# Mutating a nanobody against a YdhG-like protein

The target is a YdhG-like domain-containing protein from Gammaproteobacteria.

Target sequence: MKSEIEAKFATYPAEAQRQLEAVRRLIFLVAEENHLGNVEETLKWGEASYLVKGGTTIRMDWKAKDPNAIKVCFHCQTRLIETFREIYQDEFEYEGKRAIVIPLDATLKEDPLGHCLQMALTYHSLKHRPLLGA

Starting nanobody, numbered sequentially along the chain: QLQLVESGGGLVQAGGSLRLSCTASGSADSMGWFRQGPGKEREFVAVITSAVDLRYYVDSVKGRFTISRDNAKNTLYLQMNSLKSEDTAVYYCAAIQIPEGPTIYWGKGTRVTVSS

A model of the two together, with the target as the first chain:
């Protein structure tokens, strides 16, 4: 039985489904590599939503209104998009202060994107900064 | 305020190697190397996360550059092997502190020139 998220992605064009599933895989990989525990995957107002304890919510979707790209969204009050733009500049396309825009035909830049996802998934974590600790 | 001081830049022949260092005055959630070539915008080179040492690289340097750190010396490294003229740039150390809204700290940079 497909999850609610998998069922929703299956209603989209094949290219959009593939990109969303690729980003989904990267979210789970980053969470596993960083030992972040269980990823809460839910559908909120029709969009795939991802959260771990200590992080902020990642949302992503495809919309028929903007058919040539998917969007990976973060709450503007986090200032994550502004931070990604300063770090990664033209490595990504962005929408305002809310989203990374990923064209359906683009090869995912998994290392930069993985780092962006890691920042969101650890957004509230204050503990264990062993580099340069005292 | 986190302070970052880079060192190790210089002139090197194509095919050669160079190791950059960055000493930081405090902890960060991730640290990385970025570079700005003549007439170009700054670009991502490599990042290492603090908790589990995950390493991320731009494709053009994979297999040639290695990011690492030494917590005892409060130092971040970039080992650059098989250098190409395209690697010529000012290399900047950066540190990112995430909680309560991300803050990025940048070093002053160290110049790397790769001659053919």
């Amino acid at each position: 039985m497909k999850s609610e998220i998998e069922a929703k992605f299956a209603t989209y064009p094949a290219e959009a489904q593939r990109q969303l599933e690729a980003v989904r895989r990267l979210i789970f990989l980053v969470a596993e590599e960083n030992h972040l525990g269980n990823v809460e995957e839910t559908l909120k107002w029709g969009e795939a939503s991802y959260l771990v304890k200590g992080g902020t919510t990642i949302r992503m979707d495809w919309k028929a209104k903007d058919p040539n790209a998917i969007k990976v969204c973060f709450h503007c009050q986090t200032r994550l998009i502004e931070t990604f733009r300063e770090i990664y500049q033209d490595e990504f396309e962005y929408e305002g202060k809310r989203a990374i825009v990923i064209p359906l035909d683009a090869t995912l830049k998994e290392d930069p994107l993985g780092h962006c996802l890691q920042m969101a998934l650890t957004y509230h974590s204050l503990k264990h900064r062993p580099l340069l600790g005292a | 305020q986190l302070q970052l001081v880079e060192s190790g830049g210089g002139l090197v022949q194509a095919g050669g190697s160079l190791r950059l260092s960055c000493t930081a005055s405090g902890s960060a959630d991730s640290m990385g190397w970025f570079r700005q070539g003549p007439g170009k915008e700054r670009e991502f080179v490599a990042v290492i996360t603090s908790a589990v040492d995950l390493r991320y690289y731009v494709d053009s340097v994979k297999g040639r550059f290695t990011i690492s750190r030494d917590n005892a010396k409060n130092t971040l490294y970039l080992q650059m092997n098989s250098l190409k003229s395209e690697d010529t740039a000012v290399y900047y150390c950066a540190a990112i502190q995430i909680p309560e809204g991300p803050t990025i700290y940048w070093g002053k940079g160290t110049r790397v020139t790769v001659s053919s």

All structures here are models, and the binding effects are estimated from them without experimental testing.

## 1. D29W

D29W is predicted to be harmful. Binder D29 has no steady partner, whereas tryptophan lies against target Q118, M119 and L126 and hydrogen bonds to T122. These added contacts look attractive and do not explain the loss. The starting design remains the parent sequence.

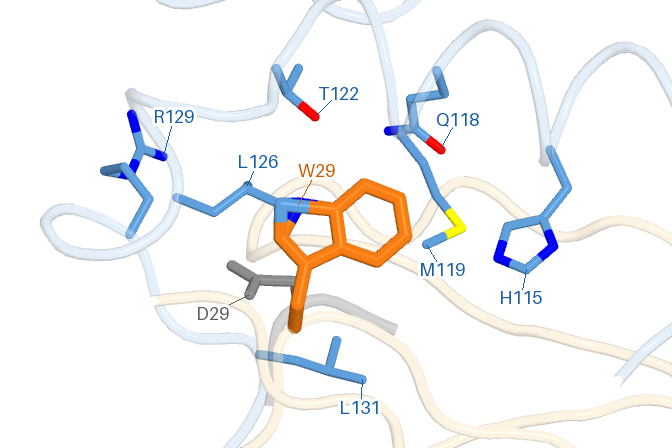
D29W, with the old side chain gray, the new one orange, and target residues including Q118, M119, T122 and L126 blue. Only one of the repeated predictions is pictured each time, with dashes for its possible hydrogen bonds; the description keeps to bonds found in a majority of the models.

## 2. S50D

With S50D, computed binding stays about level. Serine only grazes target H128 and R129, and aspartate finds no lasting partner. The nanobody shifts, bringing its P99 against target H128 and its P102 against target L80, while binder R42 and F44 each lose a contact. The gains and losses may cancel, and the mutation is not kept.

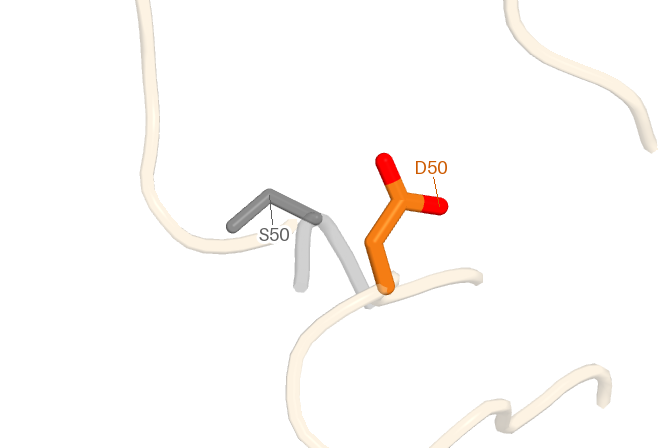
S50D, with the old binder laid onto the new pose and no target residue close enough to draw.

## 3. I96L/P102E

I96L/P102E comes out far behind in the prediction. In the parent sequence, I96 touches target I87, and P102 nestles among target R79, T83, M119 and Y123. The mutant cannot be placed reliably, so its contacts are unknown. Burying a charge in proline's place is a plausible cause, but I96L could contribute too. Both are dropped.

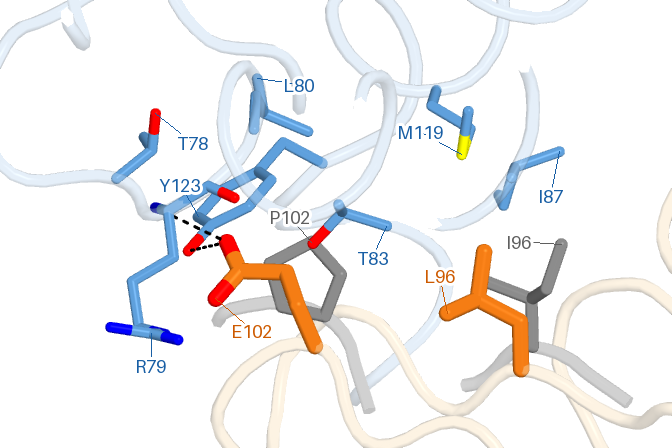
I96L/P102E with target residues including R79, T83, I87, M119 and Y123.

## 4. V47L

Computed binding goes down with V47L. Both side chains rest on target H115, but binder T49 loses its contact with target Q118. The longer leucine may hold this target helix a little farther away. Valine stays.

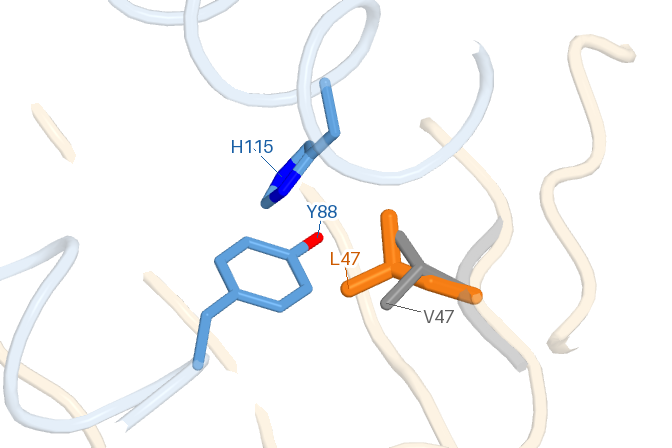
V47L beside target Y88 and H115.

## 5. L54V/E100D

L54V/E100D is predicted to be helpful, and this mutant becomes the parent sequence. Leucine touches target E33, while the shorter, branched valine meets both E33 and N34. Binder E100 only brushes target Y123, and D100 has no steady contact. Binder D29 also gains packing against target L126. A closer fit at position 54 is a reasonable guess, although neither mutation is tested alone.

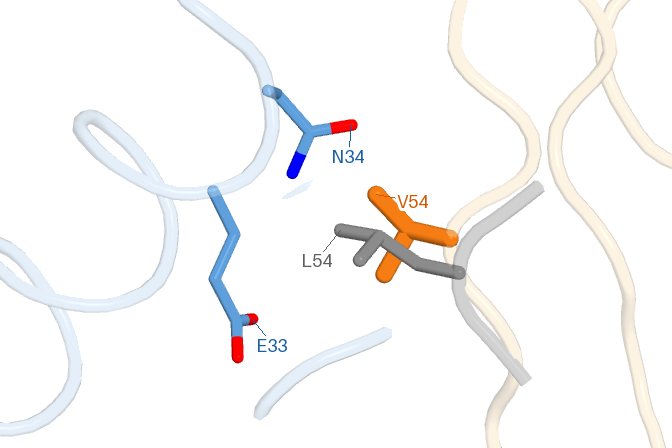
L54V beside target E33 and N34.

## 6. G101K

G101K is predicted to be harmless, with no real gain. The glycine backbone hydrogen bonds to target R79 in this model, whereas lysine only skims that residue. That particular bond therefore seems dispensable, but glycine is retained.

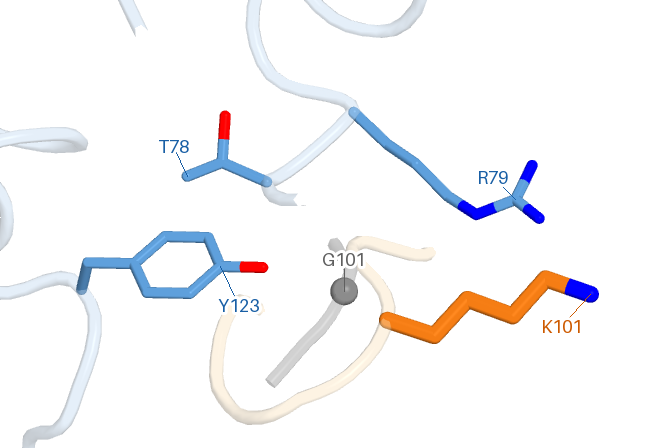
G101K near target T78, R79 and Y123.

## 7. V54R

V54R comes out behind in the prediction. Arginine trades valine's packing on target E33 and N34 for salt bridges with target E33 and D111. Elsewhere, binder R42 loses its hydrogen bond to the backbone of target E86. The salt bridges may not repay the cost of ordering a long side chain and stripping water from the charges. Valine is kept.

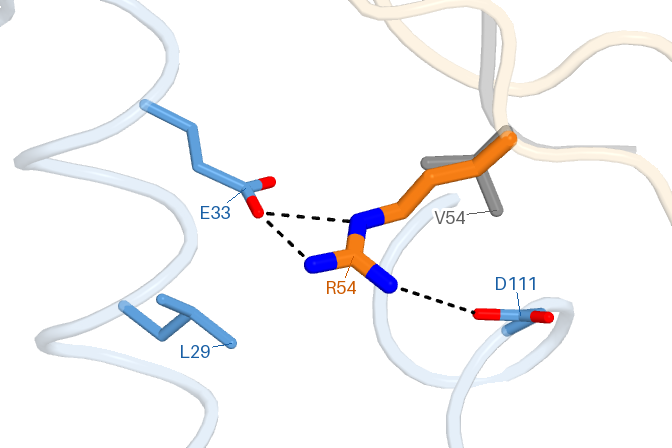
V54R with target L29, E33 and D111, the old binder laid onto the new pose.

## 8. V52T

Computed binding hardly moves with V52T. Valine leans on target H35, while the similarly sized threonine touches target N34 and hydrogen bonds to it. Binder P102 also picks up target M119. This spot appears to accept either a nonpolar or a polar side chain of this size, and the parent sequence is unchanged.

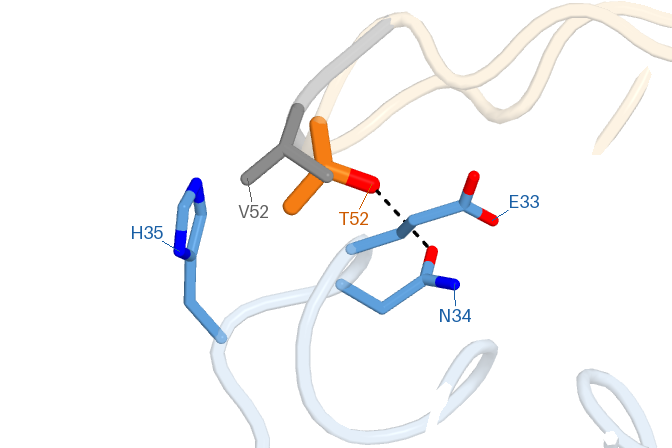
V52T beside target E33, N34 and H35.

## 9. S30H/A51L

S30H/A51L comes out about even in the prediction. Histidine preserves serine's hydrogen bond to target H115 and adds one to Q118. Leucine reaches target T122, where alanine has no regular partner. The contacts do not explain why these additions bring no benefit, and the pair is set aside.

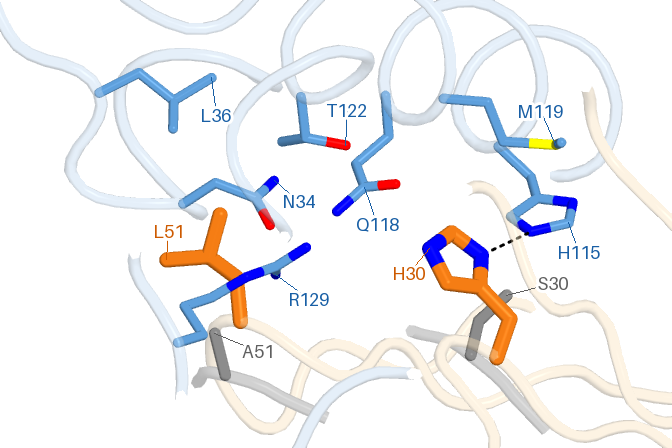
S30H/A51L with target residues including H115, Q118 and T122.

## 10. S30H/I98M

Computed binding goes up with S30H/I98M, and both mutations carry forward. Histidine hydrogen bonds to target H115 as serine does, and methionine keeps isoleucine's partners, target M119 and Y123. Binder P102 gains contact with target M119.

Flexible methionine may settle into this patch more easily than branched isoleucine. The previous mutant also contains S30H, which makes I98M a tempting explanation, but A51L could have masked a benefit there.

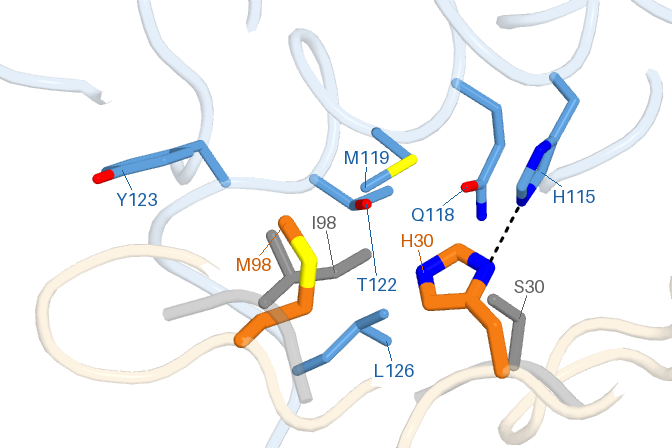
S30H/I98M with target residues including H115, M119 and Y123.

## 11. D29L

D29L is predicted to be harmful and is dropped. Leucine keeps aspartate's contact with target L126 and adds L131, but binder I96 loses target I87, and binder M98 loses target M119. Together with D29W, this suggests that extra hydrophobic contact from position 29 does not improve the overall fit.

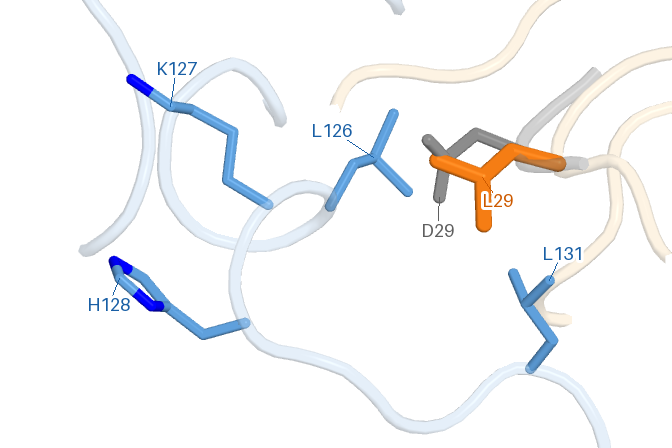
D29L near target L126, K127, H128 and L131.

## 12. V52A/I104F

The V52A/I104F mutant falls behind in the prediction. Alanine keeps target N34 but loses H35, while phenylalanine covers the same target residues as isoleucine: T83, E86 and I87. Binder Y56 gains a hydrogen bond to target N34, but binder W106 loses its bond to target E86, and binder I96 and P102 part from target M119. The ring may crowd its neighbours, or alanine may be too small. Neither is kept.

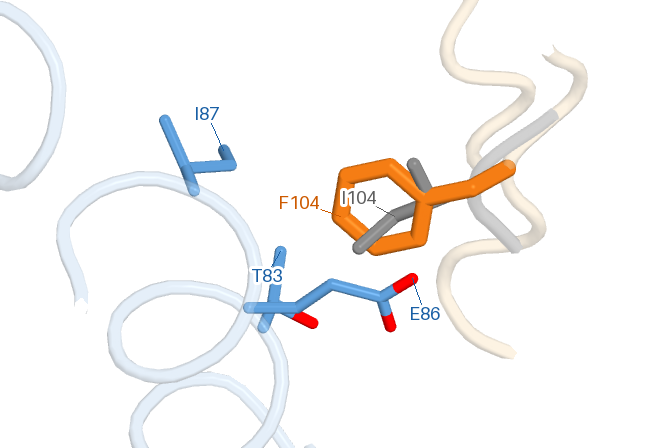
I104F against target T83, E86 and I87.

## 13. S50G

S50G comes out ahead in the prediction and joins the parent sequence. Serine has no steady contact here, and glycine only lightly touches target N34 and Q118. Binder H30, however, gains packing on target M119. The benefit is probably indirect: removing the side chain may give the loop room or freedom to settle.

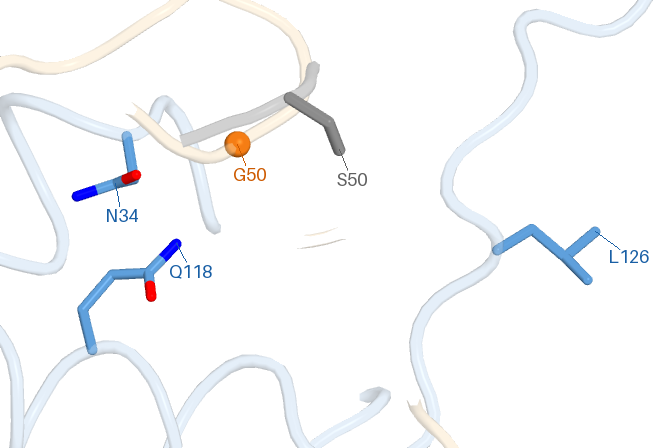
S50G with target N34, Q118 and L126.

## 14. T49H/V54Y

Computed binding goes down sharply with T49H/V54Y. Histidine keeps threonine's packing on target Q118, hydrogen bonds to it and reaches H115. Tyrosine meets target E33 and N34, just as valine does. Meanwhile, binder F44 and V52 lose target P112 and H35 respectively, and binder Y57 loses its backbone hydrogen bond to target D111. Either larger side chain could be wedging the surfaces apart, and both are discarded.

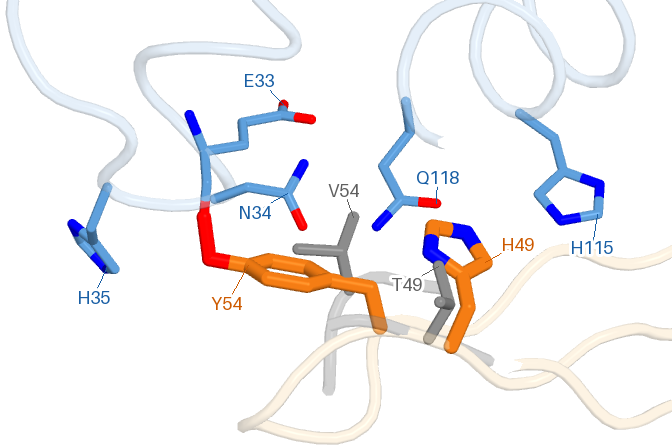
T49H/V54Y with target E33, N34, H35, H115 and Q118.

## 15. I104V

I104V is predicted to be harmless but is not adopted. Valine, one carbon smaller, gives up target T83 while holding E86 and I87. Contact with T83 from this position seems to matter little.

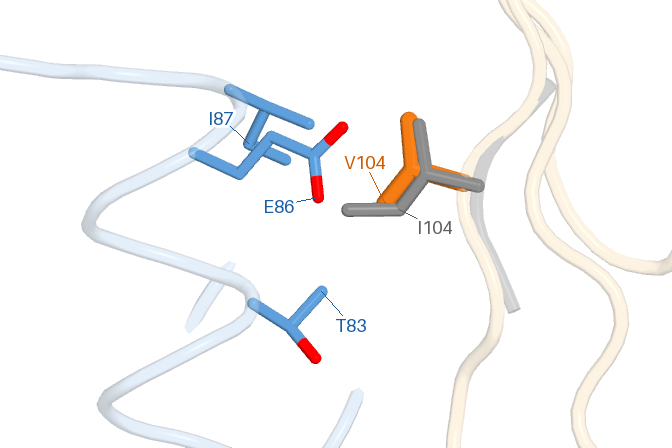
I104V beside target T83, E86 and I87.

## 16. A51E

A51E leaves computed binding essentially unchanged. Alanine's backbone hydrogen bond to target R129 gives way to glutamate resting against target K127, without a salt bridge. This looks like an even trade, and alanine stays.

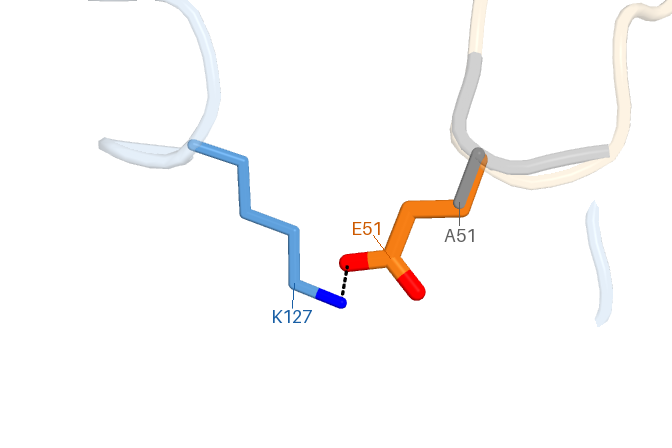
A51E next to target K127.

## 17. G101D/P102I

G101D/P102I is predicted to be very harmful and is not kept. Aspartate loses glycine's backbone hydrogen bond, here to target Y123, and finds no replacement. Proline fits among target R79, T83, M119 and Y123, but isoleucine touches only T83. Both mutants that replace P102 fare very poorly, suggesting that its compact, rigid ring matters, although each carries a second mutation.

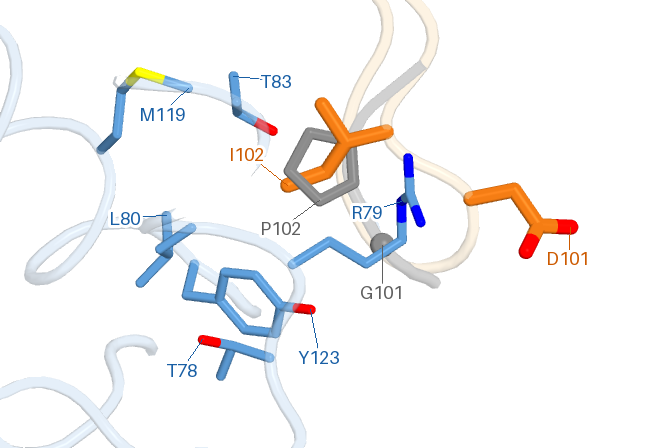
G101D/P102I with target residues including R79, T83, M119 and Y123.

## The final design and what the predictions favor

The best design is mutant 13, which carries S30H/S50G/L54V/I98M/E100D. It comes out far ahead of the start in the prediction, with a confidently modelled interface.

Final sequence: QLQLVESGGGLVQAGGSLRLSCTASGSADHMGWFRQGPGKEREFVAVITGAVDVRYYVDSVKGRFTISRDNAKNTLYLQMNSLKSEDTAVYYCAAIQMPDGPTIYWGKGTRVTVSS

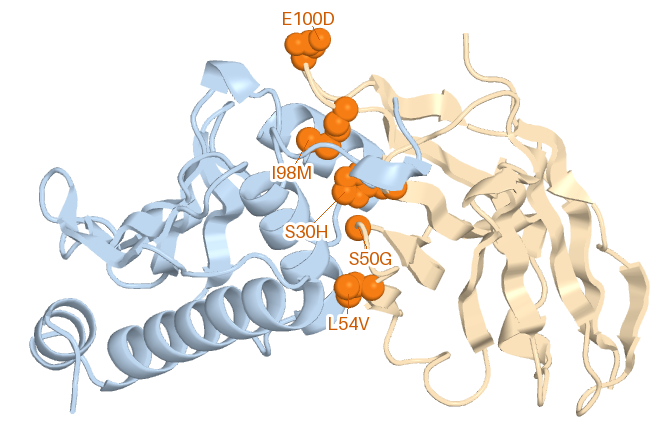
The final complex, with the target pale blue, the binder pale orange, and side chains that differ from the start as orange spheres.

The predictions favor nonpolar side chains of modest size over target T83, I87, M119 and Y123. On the binder, that means isoleucine at 96, methionine at 98, proline at 102, and isoleucine or valine at 104. Binder F34 and W106 add aromatic packing on target I87, while binder R42 and W106 hydrogen bond to target E86.

Along the target helix from D111 to M119, the models favor compact binder V47 and T49, aromatic F44 and Y56, hydrogen bonds from H30 and the Y57 backbone, and a salt bridge from K62. Near target E33 to H35, they favor small binder residues: glycine at 50, valine or threonine at 52, and valine at 54. Binder position 51 appears more permissive.

The predictions argue against large hydrophobic residues at binder position 29, leucine at 47 and arginine at 54. On the less direct evidence of paired mutations, they also discourage rings at 49, 54 and 104, and replacing P102. A new local contact often comes with losses elsewhere, so check the whole interface before counting it as a gain.